Biochemist: The target is the bacterial gamma-glutamyltransferase ywrD: MSFNWHNPYHTPRTPVFARNIVSTSHPLAAQAGNRILLEGGNAVDAAIATAATLTIVEPVSNGLGSDAFALIWADGQLHGLNASGPAPAAWDLNYFHRRYGDDASGLAKRPERGWDTVTVPGAVAGWETLHRRFGKLPFSRLMHSAIEIAERGVTLAPMVARKWQAAVPLLAQQPGFADVFMPDGRAPQTGELFRFPAAARTLRLLADQGARAFYEGEMADAMVNWSQQTGGSLTLQDLQAYQPEWVTPVSQRYRGYDVHEIPRTDRVLRR

The starting nanobody is: DVQLQASGGGSVQAGGSLRLSCVASQNIDRLYSMGWYRQVPGSQRERVALISGDYIKYAGSVEGRFTISRDNAKNSIYLQMNNLKPEDSAVYYCRALKGDFYWGQGTQVTVSS

The predicted pose of the binder on its target:
């Protein structure tokens, strides 16, 4: 493989060359993953630490209540993990007819926003499922950088601040968004310090008790209660039943290479 | 692994009381949560009461009548069930969470009218 040393594109970052590397959208998340590699962790350990740190340093784009997907090359095989949640068990066509009515075609209307567009959050369970199969370091170790950054704070990078500001018109009416992400009644600006103590407490819970604690007890009851208070349909059973799924990756040919991805989880209404 | 042994079931008349006990094989202060579930034949197990640190939660159908408590020195949780109703008749299971779920064996509670 050769590199083009005369790159005509604008980039603020110098290429990095190493025997082991973590590449991601935020340098503190890459650093968290690289620290894990230096401590003797493997690529999966590093990916988990990186993903956990992204929920802190790019919290509008990445969250503990999000989905995750993974492709892993190990032992000469490609492994796929789907850690997106299924639709809540209460969802069916009759549920949507009762709640939103039919559109002009006689089909159930689909909500565009709100809790009825939110599935079981799979990312945290996905991290632990990856770790159980491929992890080398203790799961608790993988949370440490994210916890430290959430407690001490992160100064916003320009692109993070821009995305944050752009998200305000879309997300400010979501329950809890402004309280967490608009601490002075506005999105934080480039160079301002952002602390995320609620996420730190959640990450400490995961480090101490594993990912199933996210789907049980006080955390789970809080999610269900909030969903029900705001008109959502998430149930405790939905959270308790959730497990990520190992899947066979799909592929397509593109310019002489096979491109692999995780099969999409359909949010199909149950009858 | 966490081993759980539940006891204290039995038959009572409506309005009566029972106290269930669940003994764990480990210090219960190292467990994330413990709780009581119940199951009527043909139905799924339902959560009756949960204790996790200082967090306590009851099913709406038993709130005000049932009390969950713990004794760390005896590695035990308890369910005090007062003012029992026929609909409380079920097999009661103790559960703990430490990474995975661990279940005790059930103890039958039968409330006659």
């Amino acid at each position: 493989m050769s590199f083009n040393w005369h790159n005509p594109y604008h980039t603020p970052r110098t290429p990095v060359f190493a025997r082991n590397i973590v590449s991601t959208s935020h340098p503190l998340a890459a650093q968290a993953g690289n620290r894990i590699l230096l401590e003797g962790g493997n690529a999966v350990d590093a990916a988990i630490a990186t993903a956990a740190t992204l929920t802190i340093v790019e919290p509008v784009s990445n969250g503990l209540g999000s989905d995750a997907f993974a492709l892993i090359w190990a032992d000469g095989q490609l492994h796929g993990l789907n850690a997106s949640g299924p639709a809540p068990a209460a969802w069916d066509l009759n549920y949507f007819h009762r709640r939103y009515g039919d559109d002009a075609s006689g089909l159930a209307k689909r909500p565009e926003r709100g809790w009825d567009t939110v599935t079981v959050p799979g990312a945290v369970a996905g991290w632990e499922t990856l770790h159980r199969r491929f992890g080398k370091l203790p799961f608790s170790r993988l949370m440490h950088s994210a916890i430290e950054i959430a407690e001490r704070g992160v100064t916003l990078a320009p692109m993070v601040a821009r995305k944050w500001q752009a998200a305000v018109p879309l997300l400010a009416q979501q329950p809890g968004f402004a309280d967490v992400f608009m601490p002075d009644g506005r999105a934080p600006q480039t160079g301002e310090l952002f602390r995320f103590p609620a996420a730190a407490r959640t990450l400490r819970l995961l480090a101490d008790q594993g990912a199933r604690a996210f789907y049980e007890g006080e955390m789970a009851d809080a999610m269900v209660n909030w969903s029900q208070q705001t008109g959502g349909s998430l149930t405790l059973q939905d959270l308790q039943a959730y497990q990520p799924e190992w899947v066979t990756p799909v592929s397509q040919r593109y310019r002489g290479y096979d491109v692999h991805e995780i099969p999409r989880t359909d949010r199909v209404l149950r009858r | 692994d966490v081993q759980l042994q539940a006891s204290g079931g039995g038959s009572v008349q409506a309005g009566g009381s029972l106290r269930l006990s669940c003994v764990a094989s480990q210090n219960i202060d190292r467990l994330y949560s413990m709780g009581w579930y119940r199951q009527v034949p043909g139905s799924q197990r339902e959560r009756v009461a949960l204790i996790s640190g200082d967090y306590i939660k009851y099913a709406g159908s038993v709130e005000g009548r049932f009390t969950i408590s713990r004794d760390n020195a005896k590695n035990s949780i308890y369910l005090q069930m007062n003012n029992l109703k026929p609909e409380d008749s079920a097999v009661y299971y103790c559960r703990a969470l430490k990474g995975d779920f661990y279940w005790g064996q059930g103890t039958q509670v039968t409330v006659s009218s």

Structural biologist: Every structure and binding outcome here is predicted by computation, not measured.

Biochemist: Numbering sequentially along each chain, how does binding shift with Y55V and K57L in the nanobody?

Structural biologist: Predicted binding shifts sharply downward. Y55, in CDR2, lies against the target's G217, E218 and D221 and hydrogen-bonds to D221, which K57 only grazes. The variant has no reliable docking position. Valine cannot make that hydrogen bond, but the two effects aren't separable. The starting design remains the template, our best so far.

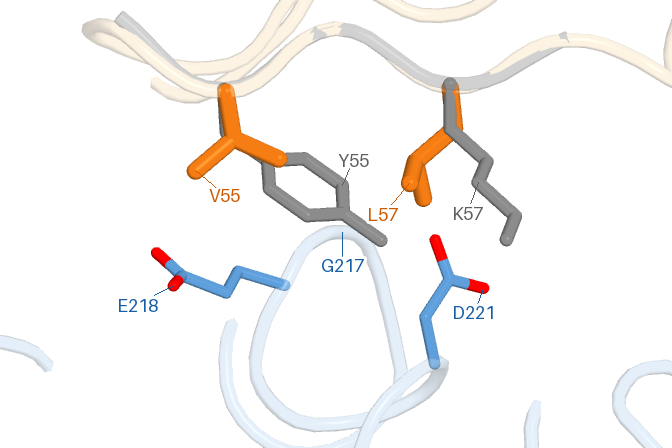
Y55V and K57L overlaid on the earlier pose near target G217, E218 and D221, with old side chains gray, new ones orange and target residues blue. Only one of the repeated predictions is pictured each time, with dashes for its possible hydrogen bonds; the text counts only contacts that most of the models share.

Biochemist: Would L31F be an affinity-maturing substitution?

Structural biologist: Yes, it matures predicted affinity, and F31 enters the template. Both leucine and phenylalanine at this CDR1 position merely brush the target's Q209, so the contacts don't explain the gain.

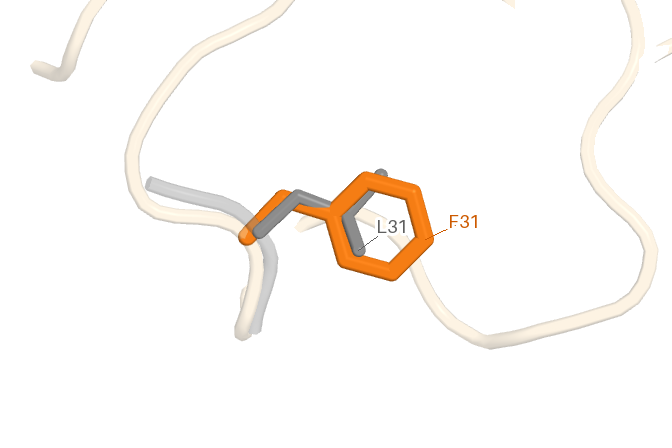
L31F, with no target residue close enough to be drawn.

Biochemist: Does Y55H with D100E improve affinity?

Structural biologist: No, predicted affinity drops steeply. In the template, Y55 hydrogen-bonds to the target's D221, and D100 in CDR3 forms a salt bridge with the target's R132. Glutamate keeps the charge but lengthens the side chain, while histidine shortens the reach at 55. The model cannot place this variant convincingly, and either could be responsible.

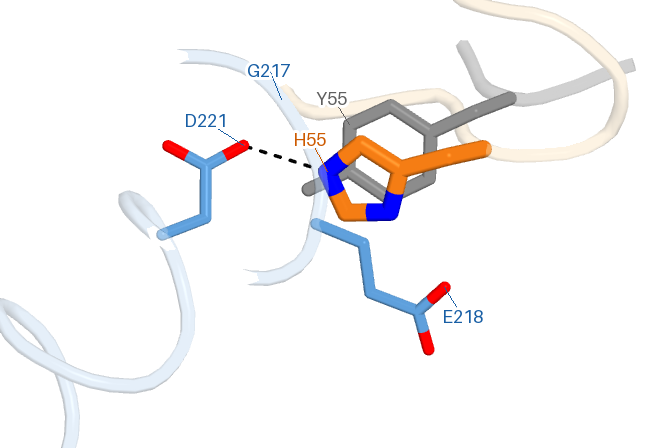
Y55H beside target G217, E218 and D221.

Biochemist: What is your estimate for Y55L with F101P: stronger, weaker or preserved binding?

Structural biologist: Much weaker, by this estimate, with no dependable pose. Leucine lacks the hydroxyl that Y55 offers the target's D221. Proline removes a CDR3 ring that rests on the target's R212 and E216, and it may also constrain the loop.

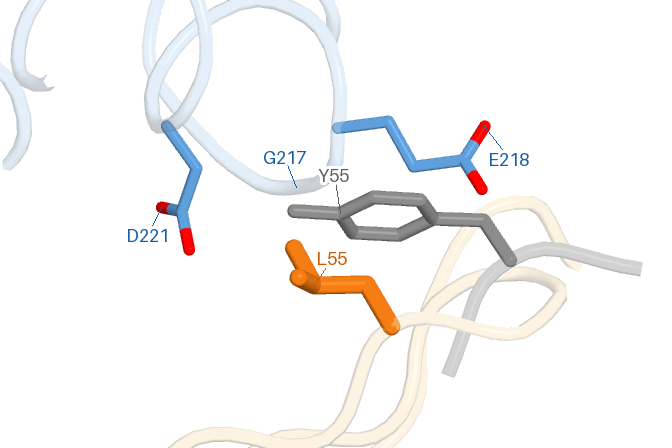
Y55L beside target G217, E218 and D221.

Biochemist: How does binding shift with Y55H alone?

Structural biologist: Far downward in the prediction. This substitution is enough to leave the docking uncertain, without D100E. Histidine is aromatic and can donate a hydrogen bond, so I infer that geometry matters: tyrosine is long enough to cover the target's E218 and present its hydroxyl to D221.

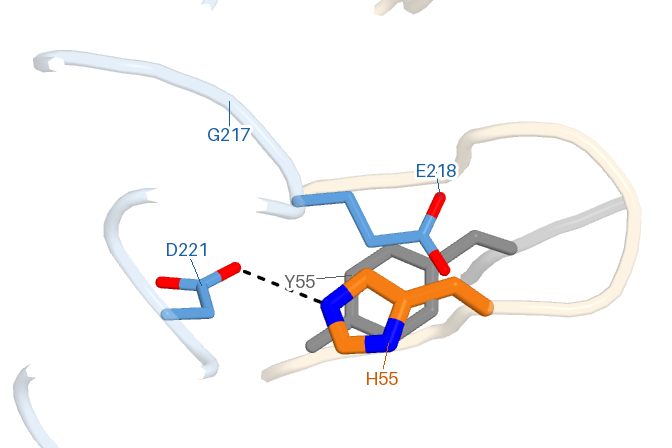
The single substitution Y55H near target G217, E218 and D221.

Biochemist: Would Y32V with F101L count as affinity maturation?

Structural biologist: No, it badly erodes predicted affinity. Y32 in CDR1 nestles against the target's L205, Q209 and A213, while F101 covers its R212 and E216. With both rings replaced by smaller aliphatic groups, no trustworthy pose emerges. Lost packing is plausible, though I can't divide the blame.

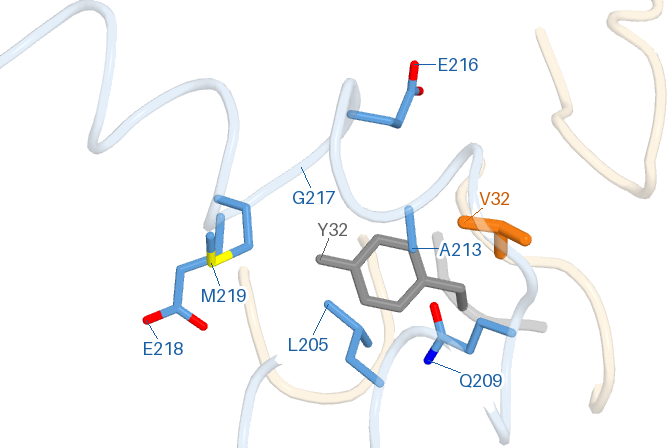
Y32V and the target surface around L205, Q209 and A213.

Biochemist: Do Y32R and Y55D together improve affinity?

Structural biologist: No, computed affinity falls a long way, and the binding mode is unresolved. Arginine brings a charge to the partly nonpolar patch that Y32 occupies, by the target's L205 and A213. Aspartate at 55 would face the target's acidic E218 and D221, probably trading a hydrogen bond for repulsion.

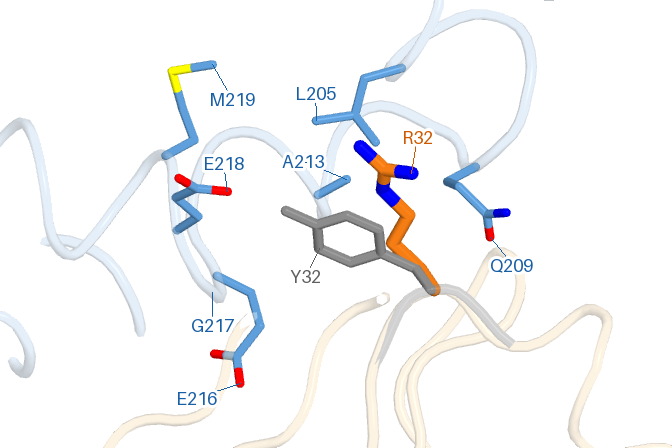
Y32R overlaid on the earlier pose near target L205, Q209 and A213.

Biochemist: Does S33W with Y55S strengthen, weaken or preserve binding?

Structural biologist: It weakens it greatly, by this estimate. S33 in CDR1 hardly reaches the target's E216, and tryptophan adds considerable bulk there. Serine at 55 keeps a hydroxyl but probably holds it too far from the target's D221. Without a credible pose, both explanations remain guesses.

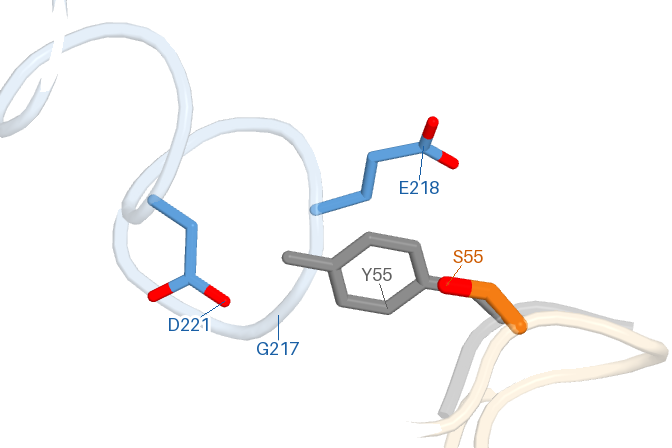
Y55S overlaid on the earlier pose near target G217, E218 and D221.

Biochemist: Which way does binding move with Y55V and F101V?

Structural biologist: Downward in the model, although this variant does dock. V55 still touches the target's E218 and D221, without the hydrogen bond, and V101 makes no lasting contact. The nanobody's Y32 gains hydrogen bonds to the target backbone at A213 and E218. However, its Y37 loses a hydrogen bond to target Q240, R47 its salt bridge to D221, and L50 its packing on G217. Docking is evidently possible without Y55, but the rearranged interface seems poorer.

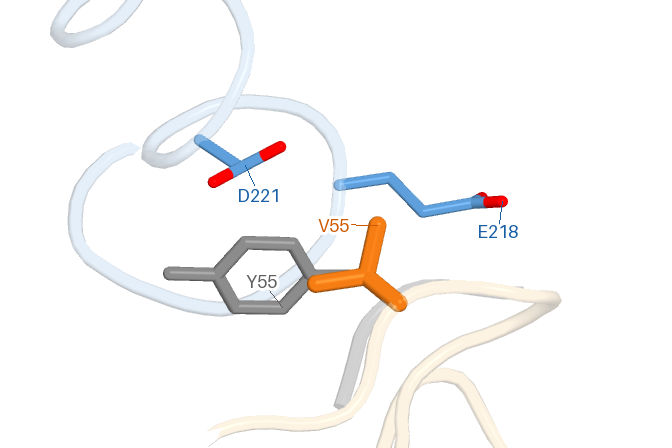
Y55V near target E218 and D221, with the old binder overlaid on the new pose.

Biochemist: Is Y32G with K57S affinity-maturing?

Structural biologist: No, it erodes predicted affinity. Glycine gives up the tyrosine's packing and only skims the target's Q209. S57 gains a hydrogen bond to target D221, and the nanobody's S33 and L50 pick up contacts with target E216. Meanwhile its L97 leaves E216, and its D100 loses the salt bridge to R132. The new contacts apparently don't make up for the losses.

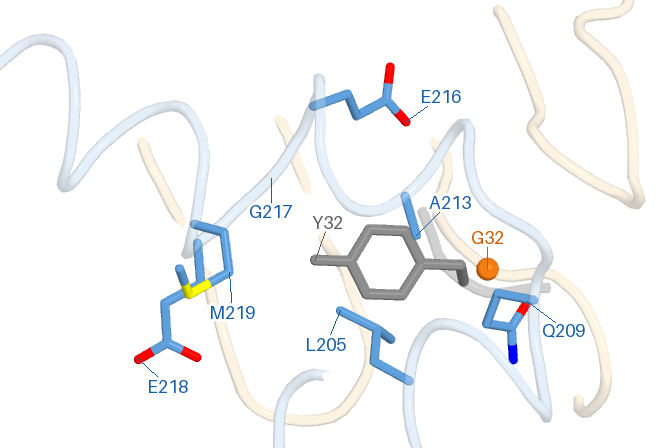
Y32G near target L205, Q209 and A213.

Biochemist: Does R95N with F101I improve affinity?

Structural biologist: Yes, predicted affinity improves, and both join the template. In CDR3, R95 has a salt bridge with the target's E216, whereas N95 has no persistent target contact. I101 still lies against E216 but gives up the phenylalanine's contact with target R212. The contacts don't account for the improvement, and neither substitution can be credited alone. Still, that salt bridge is dispensable in this combination.

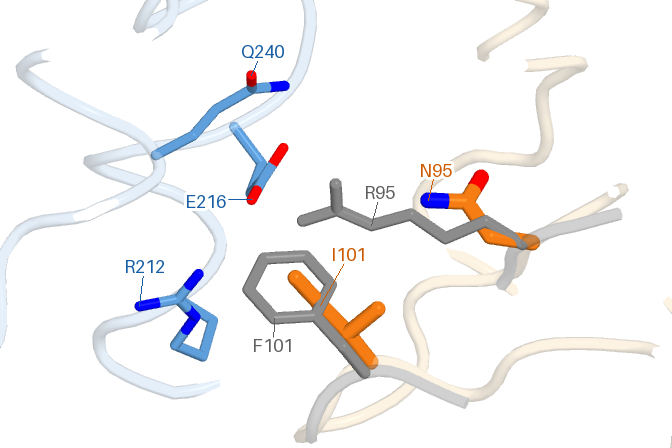
R95N and F101I with target R212, E216 and Q240.

Biochemist: What do you estimate for Y55E with I101Y?

Structural biologist: Far weaker binding is expected, and the model finds no convincing placement. Glutamate replaces the hydrogen-bonding ring at 55 with a negative charge beside the target's E218 and D221, which is probably unfavorable. Tyrosine at 101 adds bulk where isoleucine meets target E216, but its own effect is unknown.

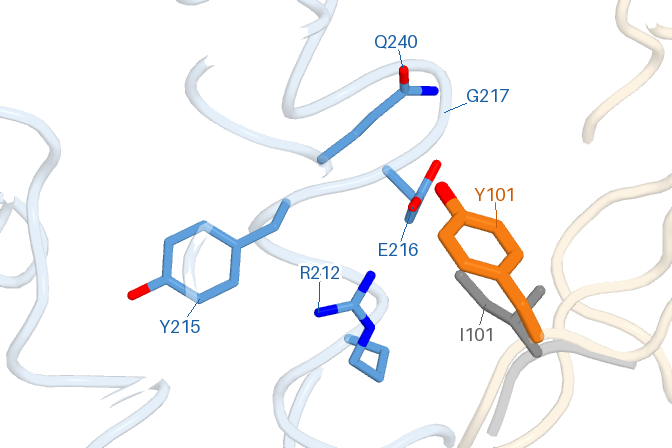
I101Y overlaid on the earlier pose near target R212, Y215 and E216.

Biochemist: How does L97N shift binding?

Structural biologist: Steeply downward, the prediction says. L97 in CDR3 sits against the target's R212, A213 and E216, and with asparagine the pose becomes uncertain. Arginine and glutamate have hydrocarbon stems below their charged tips, so together with alanine they can offer a greasy surface. That likely suits leucine better than a short polar amide.

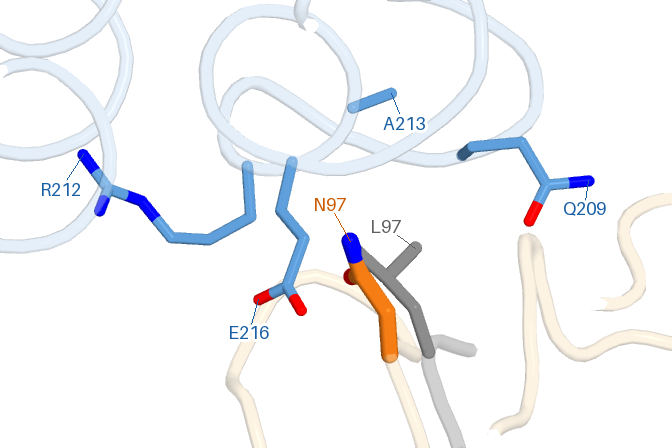
L97N among target Q209, R212, A213 and E216.

Biochemist: Would Y32N mature affinity?

Structural biologist: No, it severely erodes modelled affinity and leaves no reliable pose. This round isolates position 32. Asparagine can hydrogen-bond, but it presumably cannot replace the broad ring lying on the target's L205, Q209 and A213.

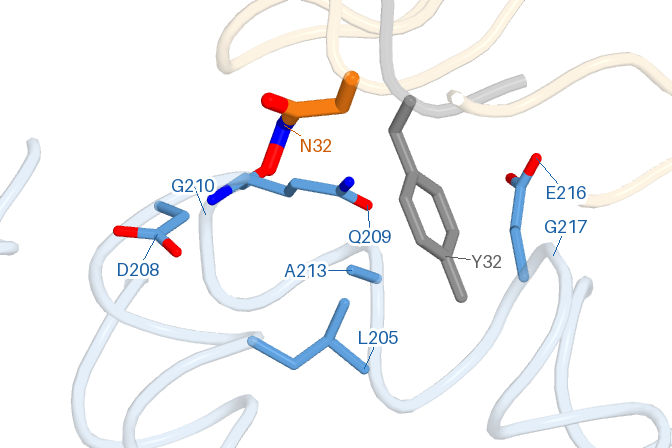
Y32N near target L205, Q209 and A213.

Biochemist: Does affinity improve with L97F and G99Q?

Structural biologist: Yes, computed affinity improves, and both are carried into the template. F97 keeps leucine's contacts with the target's R212, A213 and E216 and extends to Q209. Q99, also in CDR3, retains glycine's backbone hydrogen bond to Q209, packs against that residue and adds a hydrogen bond to the target backbone at D208. The nanobody's Y32 also gains packing on target E216 and G217 and a hydrogen bond to the E216 backbone. Fuller coverage of this surface probably helps, though the credit belongs to the pair.

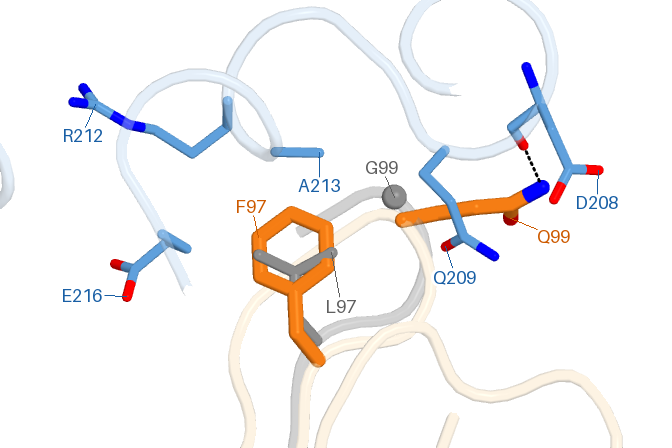
L97F and G99Q against target D208, Q209, R212, A213 and E216.

Biochemist: Would L50N strengthen, weaken or preserve binding?

Structural biologist: It weakens it heavily, by this estimate, and the docking is no longer dependable. L50 in CDR2 rests on the target's G217. Glycine leaves its backbone open to close packing, which leucine probably supplies better than a polar asparagine that needs hydrogen-bond partners.

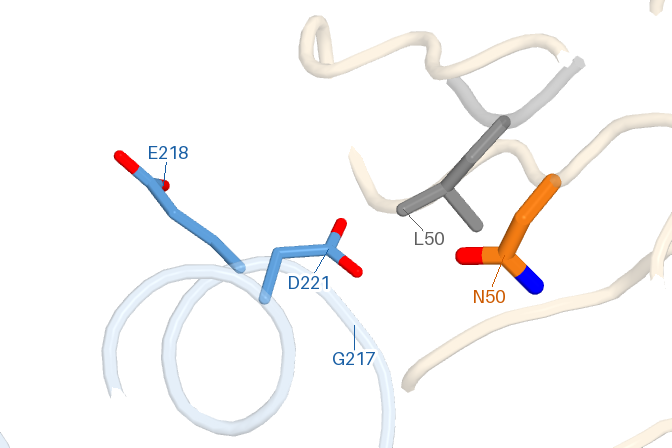
L50N near target G217, E218 and D221.

Biochemist: How does binding shift with Y32H and I101H?

Structural biologist: Far downward in the prediction, though the variant still docks. H32 keeps the packing on the target's L205, Q209 and A213 and has a backbone hydrogen bond to Q209. It loses tyrosine's packing on E216 and G217 and its hydrogen bonds to the backbone of E216, E218 and M219. H101 packs on and hydrogen-bonds to target E216, which isoleucine now only grazes. But the nanobody's R30 loses its hydrogen bond to Q209, and Q99 loses those to D208 and Q209. I suspect tyrosine's reach is missed, though both substitutions may contribute.

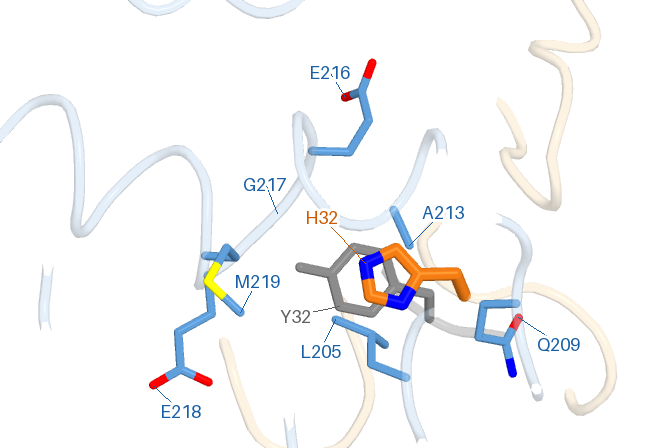
Y32H near target L205, Q209, A213 and the stretch from E216 to M219.

Biochemist: Which design comes out best overall?

Structural biologist: The one carrying L31F, R95N, L97F, G99Q and F101I. Its predicted binding is far better than the starting design's, and its interface is modelled with confidence. Its sequence is: DVQLQASGGGSVQAGGSLRLSCVASQNIDRFYSMGWYRQVPGSQRERVALISGDYIKYAGSVEGRFTISRDNAKNSIYLQMNNLKPEDSAVYYCNAFKQDIYWGQGTQVTVSS

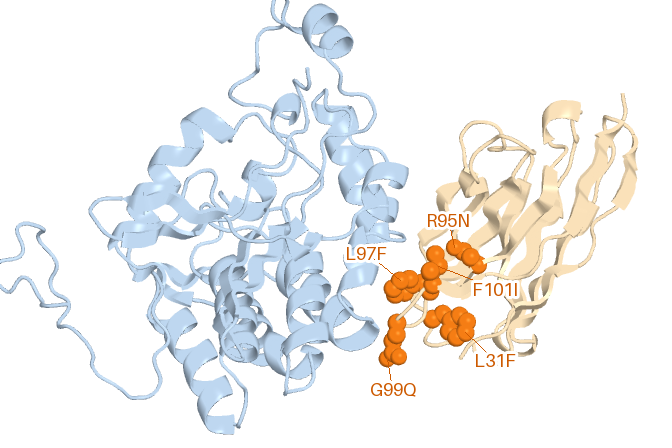
The final complex, with the target pale blue, the binder pale orange and the side chains that differ from the start as orange spheres.

Biochemist: So what does this target want from a binder?

Structural biologist: The predictions favor tyrosine at nanobody positions 32 and 55. Y32 spans the target's L205, Q209 and A213 and hydrogen-bonds to the backbone around E216 to M219, while Y55 covers E218 and hydrogen-bonds to D221. They also favor hydrophobic side chains at 50, on the target's G217, and at 97, over R212, A213 and E216. F97 does well paired with Q99, which reaches the target's D208 and Q209.

In the final model, framework R47 pairs with target D221 and Y37 with Q240, and R30 makes a backbone hydrogen bond to Q209, though no round substitutes them. F31 and the N95 and I101 pair are favored for reasons the contacts leave open. The predictions argue against replacing either key tyrosine, even with histidine, against asparagine at 50 or 97, and probably against negative charge facing the target's E218 and D221.